Editing a helical minibinder against a Pseudomonas DUF3885 protein

An aspartate sits beside phenylalanine, methionine and valine side chains on the strands of our target, a DUF3885 domain-containing protein from Pseudomonas, putting a negative charge at the edge of a greasy surface. Across that surface lies a 63-residue helical minibinder. All structures and binding outcomes here are computed, not measured.

Target sequence: MRFELSETGGMIEQFLTAIRKSITICGDIFQGDASFVACLRIHSGRNRFAHRSTLRALKSAGIDTPSALCIWSEEIDNEEWFSEEEPEYWVNVAFEASAARIQALLWCALAKDFADIQPRANCAVYLFNLHKRVMVFPYDDRGMDVVGTNTELLSQLYQRHHAWLLDHDRAAMEASFGTHNR

Starting binder: MDERIKRLKKEFDESEDSEEHDELFVELIEEVEDSDELDEEDKIKLLIQFLFKRLEVWRKNRR

The two are predicted to dock like this:
């Protein structure tokens, strides 16, 4: 399901709206959890270790990853006609985060496209509720994707927040969880 | 990695049909969670990778 985050207004107003909505939705997803798994996906270019500056920026923002659960790199999927150039890499850093850090992670994820908003990190931020089998991807200030196989949780998010869904996603969710399915 | 997990992962990674992909996802997650051969880091990495793939397939089919 895809939620619309930022709306009309000036830059700060749009950002604060996106923060408020994303915190509310994530509060429902991670309710009752003391910790969760976060994953940062960092564009490292041709050097798989260039991600360290991004981690340093996050640390200065109060997001510490001192014991990463796992780190792995992936070759960036080239356009089909591009295979002969030197590869660039995504570096994925998965770590356990305290539930108290949700707001800081969402801030960093949503601030990346706003030059004047600090702190920020040049990375994609993914949040995982692994035992509920759901992931959250706030891909920019305008939108957030929620996917998984936990139909009970997805139904609860629809019932509570369908007004924030894009029209396409609201119609699809209504077909799955609407009143005539009762 | 368990031979059953390897087979399911291949089928999951190759599937583009939303309903089939969801059925494989549930089966694959259960096999990974029940595995005695995978350590916790491998289980977490695999679960994250499965959810990344699920997002990719969902985005393609959302149109």
């Amino acid at each position: 399901m895809r939620f619309e985050l930022s709306e009309t207004g000036g830059m700060i107003e749009q950002f604060l709206t996106a923060i408020r909505k994303s915190i509310t939705i994530c509060g429902d997803i991670f309710q009752g959890d003391a910790s969760f798994v976060a994953c940062l996906r960092i564009h490292s270019g041709r050097n798989r270790f260039a991600h360290r500056s991004t981690l340093r920026a996050l640390k200065s923002a109060g997001i510490d990853t001192p014991s990463a659960l796992c780190i792995w790199s992936e070759e960036i999927d080239n356009e089909e006609w591009f295979s002969e150039e030197e590869p660039e890499y995504w570096v994925n850093v998965a770590f356990e985060a305290s539930a108290a850090r949700i707001q800081a992670l969402l801030w960093c994820a949503l601030a990346k496209d706003f030059a004047d908003i600090q702190p920020r990190a040049n990375c994609a931020v993914y949040l995982f509720n692994l035992h509920k089998r759901v992931m959250v991807f706030p891909y920019d200030d305008r939108g957030m994707d929620v996917v998984g196989t936990n139909t009970e949780l997805l139904s609860q998010l629809y019932q509570r927040h369908h007004a924030w869904l894009l029209d396409h996603d609201r119609a699809a969710m209504e077909a799955s969880f609407g009143t005539h399915n009762r | 990695m368990d031979e059953r997990i390897k087979r399911l992962k291949k089928e999951f990674d190759e599937s583009e049909d939303s309903e089939e992909h969801d059925e494989l996802f549930v089966e694959l997650i259960e096999e990974v969670e029940d595995s005695d051969e995978l350590d916790e880091e491998d289980k977490i990495k695999l679960l994250i990778q499965f959810l990344f793939k699920r997002l990719e397939v969902w985005r393609k089919n959302r149109r």

The binder's third helix supplies most of the interface, laying Ile48, Leu51, Phe52, Leu55 and Trp58 along a track from target Trp72, past Phe128 and Met135, to that aspartate, Asp145. Its second helix meets target Arg133 and Thr149. Each variant is made from the best design so far, the current lead, and compared with it.

With aspartate 2 to serine, the binder is predicted to rank alongside the starting design. Neither side chain makes steady contact with the target from this spot in the first helix, and the edit is not kept.

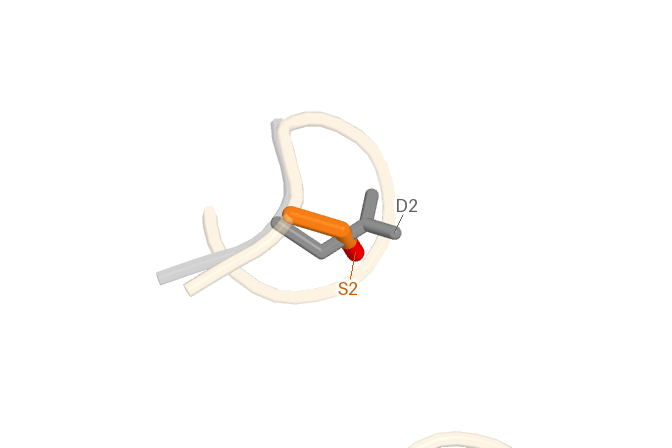
Aspartate 2 to serine, with the old side chain gray and the new one orange; target residues, blue in close-ups, are too distant to appear here. Dashes in these pictures mark polar contacts in a single prediction; some don't hold up in repeat predictions, and the text doesn't count them.

If the binder undergoes arginine 59 to leucine, the complex is expected to form far less readily. On the third helix, Arg59 rests against target Phe137 and pairs with Asp145, despite the like charge of target Arg2 nearby. Leucine cannot make that salt bridge, and it meets target Glu96 in a different binding pose.

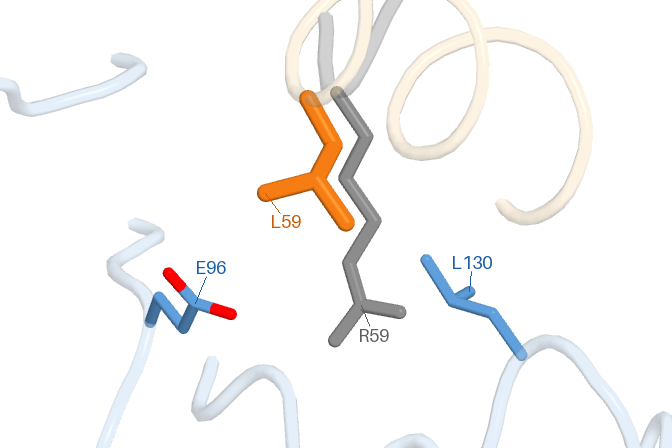
Arginine 59 to leucine, with the old binder laid onto the new pose, near target Glu96 and Leu130.

Changing arginine 59 to alanine makes the modelled binder less sticky. Alanine finds no steady partner, and binder Val26 lets go of target Thr149. Both replacements suggest that arginine's reach and charge help seat this version of the helix, so Arg59 stays.

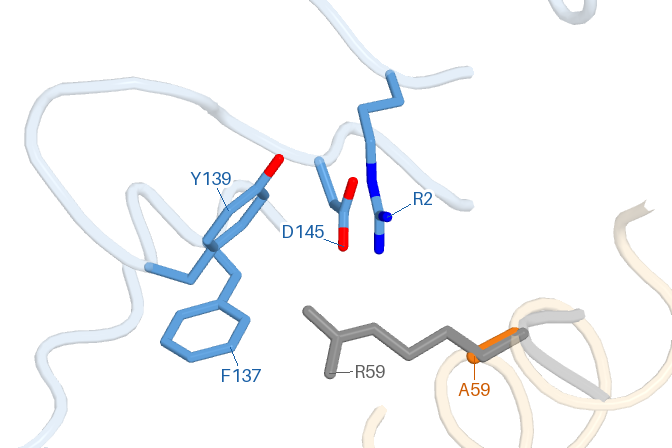
Arginine 59 to alanine, with target Arg2, Phe137, Tyr139 and Asp145.

The leucine 55 to isoleucine variant seems, in prediction, to bind far less strongly than the current lead. This third-helix position still touches target Met135, Phe137 and Val147, but no longer Asp145. The two side chains are the same size, so shape is the likely problem: isoleucine branches closer to the backbone.

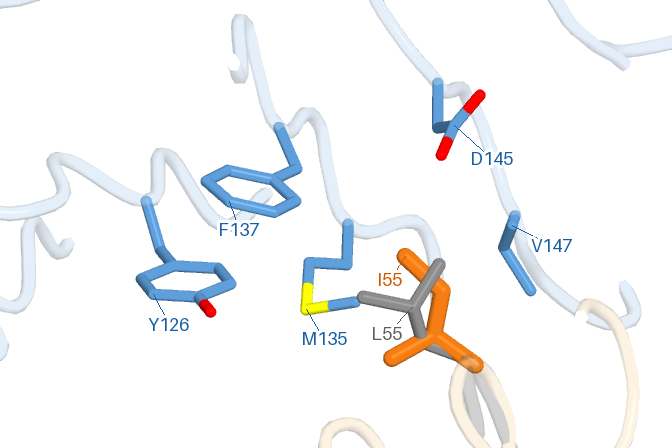
Leucine 55 to isoleucine, with target Met135, Phe137, Asp145 and Val147.

Were the binder to take on phenylalanine 52 to alanine, the predicted result would be a large loss of binding. From the middle of the third helix, the ring reaches target Cys39, Arg41, Tyr126, Phe128 and Met135. Alanine only grazes Met135, presumably leaving a hollow in the interface, and binder Arg59 also comes off target Phe137.

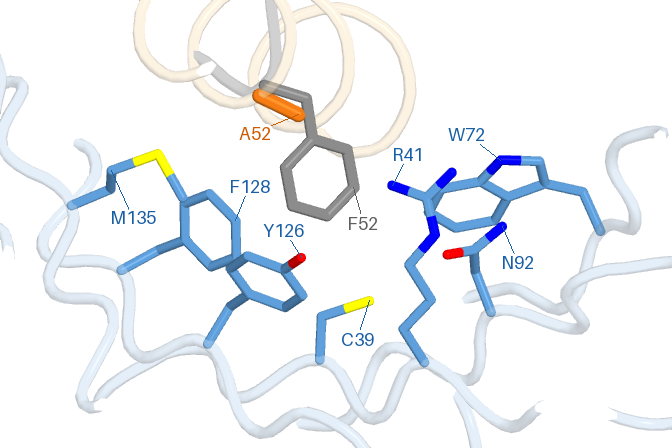
Phenylalanine 52 to alanine, with target Cys39, Arg41, Tyr126, Phe128 and Met135.

With leucine 51 to alanine, computed binding is level with the current lead, which stands. Leucine touches target Phe128 and Met135, while alanine keeps only Phe128. Its neighbors may compensate: binder Leu47 takes over from Ile44 against target Leu130, and binder Ile48 picks up target Cys39.

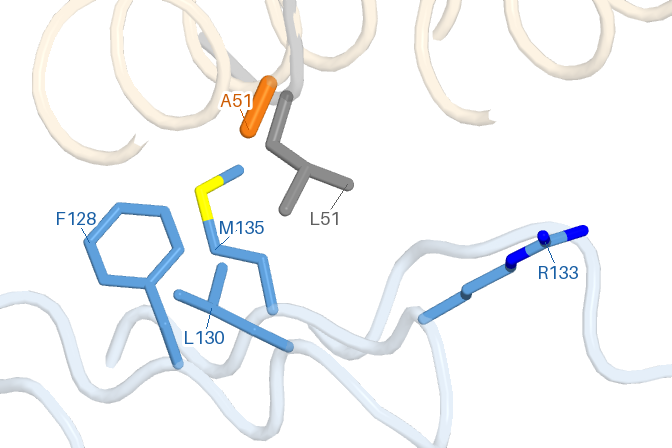
Leucine 51 to alanine, with target Phe128, Leu130, Arg133 and Met135.

If we change aspartate 22 to tyrosine, the complex is predicted to form more readily, and this variant becomes the current lead. On the second helix, aspartate only brushes target Thr149, whereas tyrosine lies against it. Binder Phe25 gains target Gly148, though binder Glu41 loses target Leu69. A broad ring probably covers this loop better than a short carboxylate does.

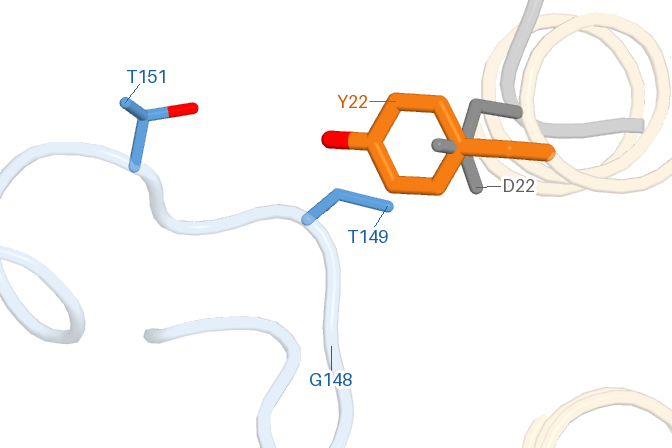
Aspartate 22 to tyrosine, with target Gly148, Thr149 and Thr151.

Changing leucine 55 to histidine renders the modelled binder stickier, and the edit is carried forward with Tyr22. Histidine retains the contacts with target Met135, Phe137, Asp145 and Val147 and adds a hydrogen bond to Asp145. A flat, polar ring seems well suited to a charge set among hydrophobic groups. Meanwhile binder Tyr22 gains target Arg182, binder Gln49 leaves target Trp72, and binder Arg59 gives up both Phe137 and its salt bridge, so histidine effectively takes over as the aspartate's polar partner.

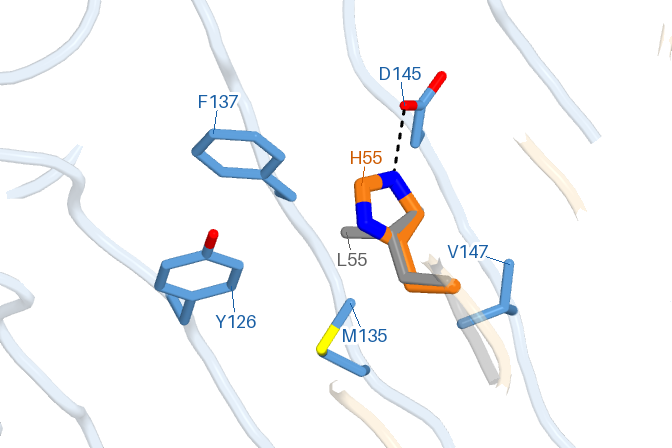
Leucine 55 to histidine, with target Met135, Phe137, Asp145 and Val147.

The tyrosine 22 to histidine variant is predicted to bind far less strongly than the current lead. Tyrosine now leans on target Arg182, while the smaller histidine settles on Thr149 instead. Aromatic rings often pair well with arginine, so losing that contact may contribute, and Tyr22 is retained.

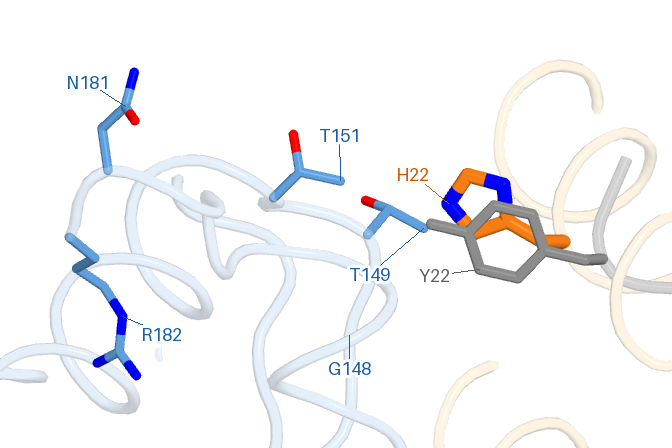
Tyrosine 22 to histidine, with target Gly148, Thr149, Asn181 and Arg182.

Were the binder to take on glutamate 33 to leucine, we would expect a loss of binding. This second-helix glutamate forms a salt bridge with target Arg133, which leucine can only lie against. The pose shifts: binder Phe25 and Ile29 find new partners, and Tyr22 parts from target Arg182. The charge pair probably helps hold the helix in register.

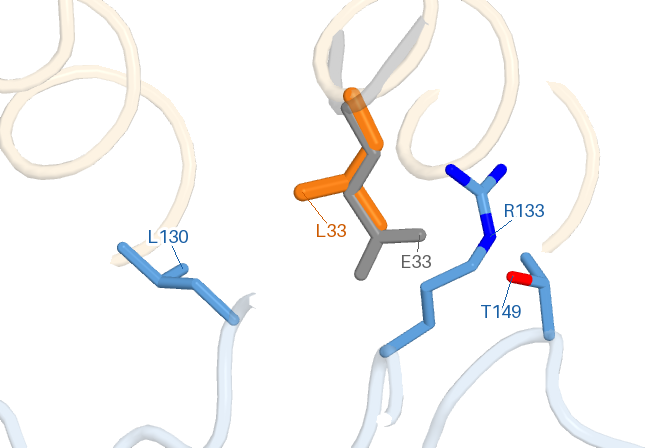
Glutamate 33 to leucine, with the old binder laid onto the new pose, near target Leu130, Arg133 and Thr149.

With leucine 51 to phenylalanine, the binder's predicted rank is about unchanged, and leucine stays. The ring keeps target Phe128 and Met135 and adds Arg133 and Val134, but binder Ile44, His55 and Trp58 lose touch with target Leu69, Val147 and Arg2, respectively. Taken with the alanine variant, this suggests that size matters little here.

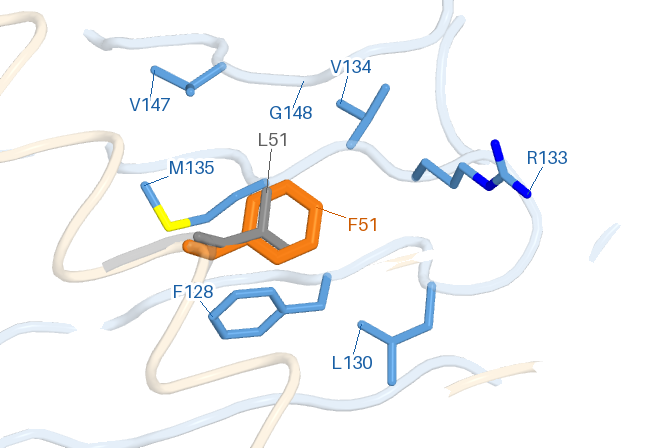
Leucine 51 to phenylalanine, with target Phe128, Arg133, Val134 and Met135.

If the binder undergoes phenylalanine 50 to valine, the modelled complex forms about as readily. Although on the third helix, neither side chain steadily engages the target. Binder Gln49 regains target Trp72 without evident benefit, and the edit is dropped.

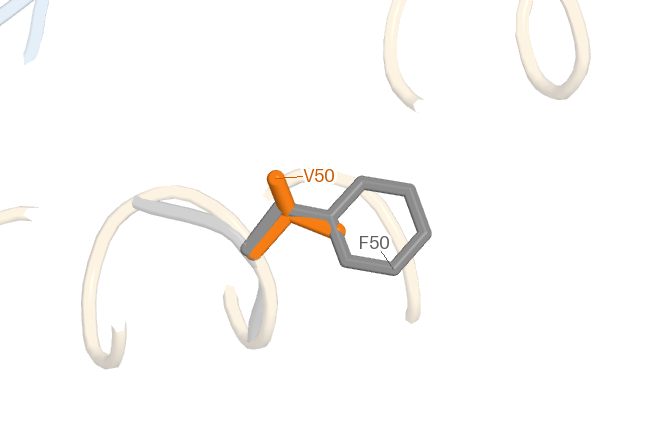
Phenylalanine 50 to valine, with no target residue near enough to draw.

Changing glutamate 41 to threonine leaves the binder no more or less sticky in prediction, so glutamate remains. Near the start of the third helix, a contact with target Leu69 gives way to one with Cys70, apparently an even trade at the rim.

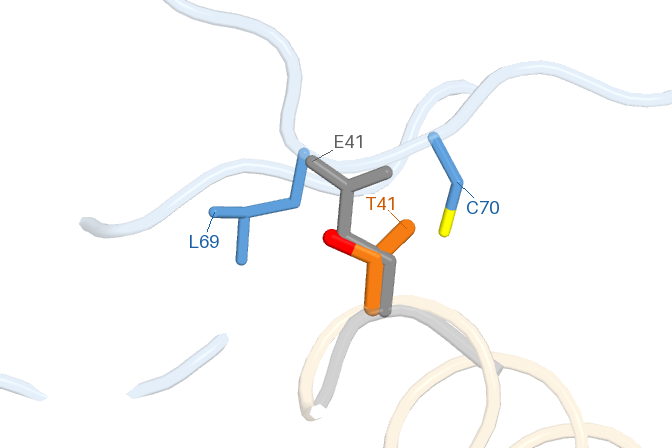
Glutamate 41 to threonine, with target Leu69 and Cys70.

The glutamate 30 to aspartate variant is computed to bind about as strongly as the current lead and does not replace it. Both acids form a salt bridge from the second helix to target Arg133, so the shorter reach seems sufficient.

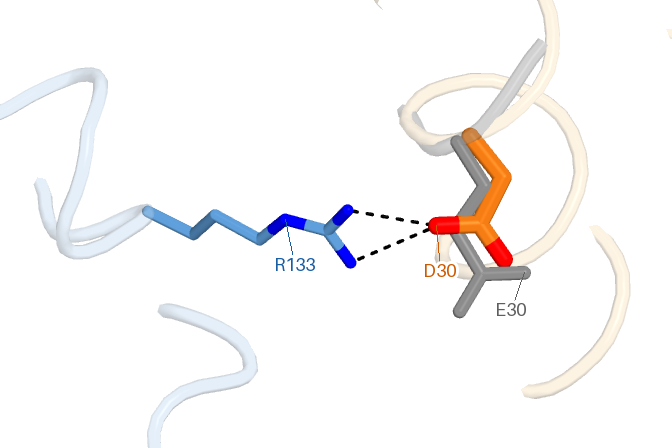
Glutamate 30 to aspartate, with target Arg133.

Were the binder to take on leucine 47 to proline, the predicted loss of binding would be large. Either residue merely skims target Leu130, so direct contact explains little. Proline lacks the backbone amide hydrogen a helix needs and probably distorts the third helix. Consistent with a wider disturbance, binder Tyr22 loses target Arg182 and binder Trp58 loses target Arg2.

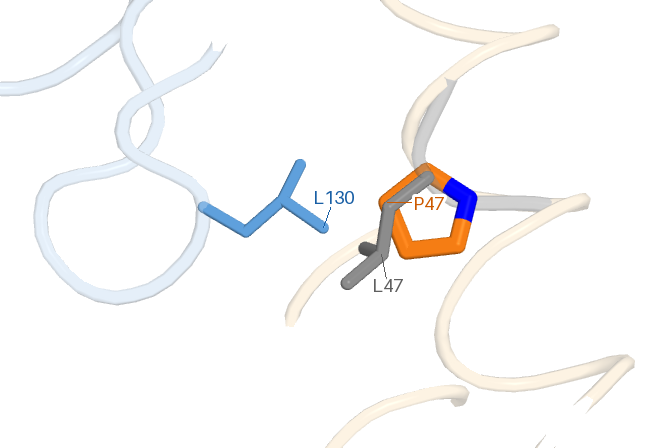
Leucine 47 to proline, with target Leu130.

With arginine 62 to isoleucine, the binder is expected to rank alongside the current lead, which is kept. At the end of the third helix, arginine pairs with target Asp169 but also lies against the positive target Arg2. Isoleucine only brushes Arg2 and His168, so an attraction and a repulsion may disappear together.

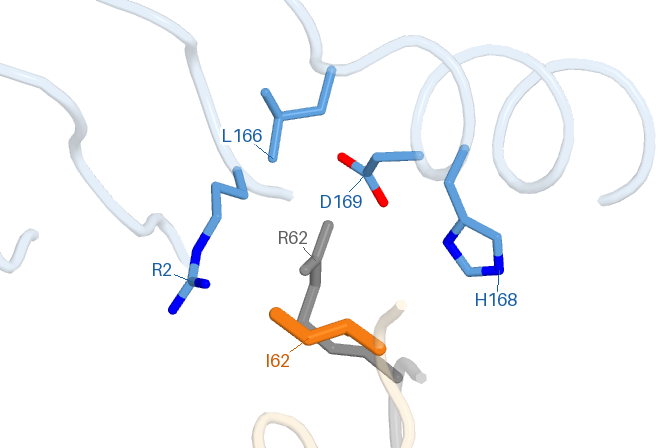
Arginine 62 to isoleucine, with target Arg2, His168 and Asp169.

If we change glutamate 30 to leucine, the complex is predicted to form about as readily, and the edit is set aside. The salt bridge to target Arg133 dwindles to a glancing touch, and binder Ile44 leaves target Leu69. This bridge appears dispensable, perhaps because binder Glu33 serves the same arginine.

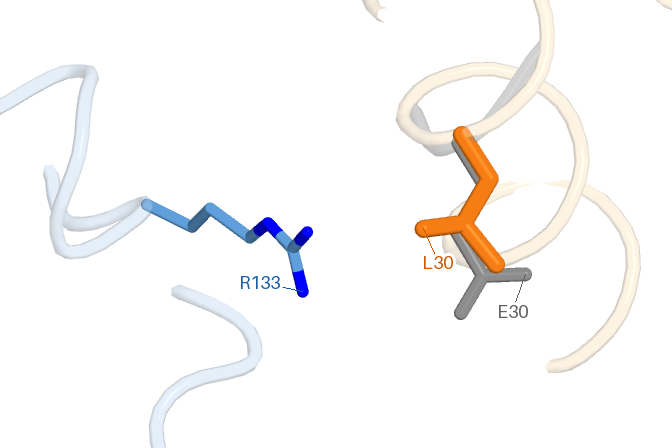
Glutamate 30 to leucine, with target Arg133.

The best design overall carries aspartate 22 to tyrosine and leucine 55 to histidine. It is predicted to bind far better than the start, with a confidently modelled interface.

Final binder: MDERIKRLKKEFDESEDSEEHYELFVELIEEVEDSDELDEEDKIKLLIQFLFKRHEVWRKNRR

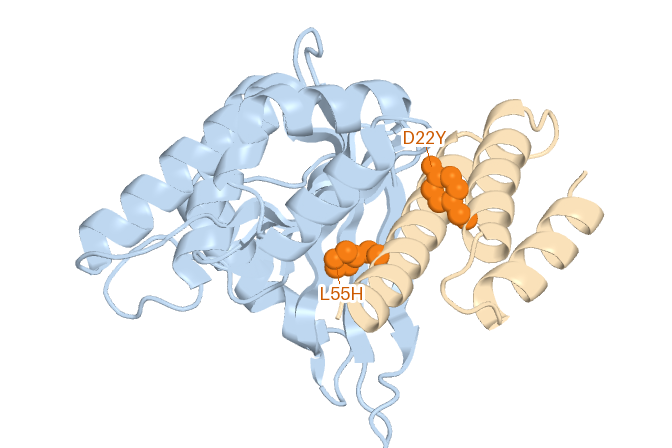
The whole final complex, with the target pale blue, the binder pale orange and the side chains that differ from the start as orange spheres.

The predictions favor an unbroken third helix that places a large hydrophobic ring, Phe52, against target Tyr126, Phe128 and Met135. At binder position 55 they prefer histidine, which both packs and hydrogen bonds to target Asp145. Binder Ile48 and Trp58 flank this core, though neither is tested by an edit. On the second helix, they favor tyrosine at 22 against target Arg182 and glutamate at 33 against target Arg133. Binder positions 2, 30, 41, 50, 51 and 62 tolerate the replacements tried.

The edits to avoid on the binder, by these predictions, are proline at 47, alanine at 52, isoleucine at 55, histidine at 22 and leucine at 33, along with leucine or alanine in place of Arg59, at least while that arginine is the polar partner of target Asp145.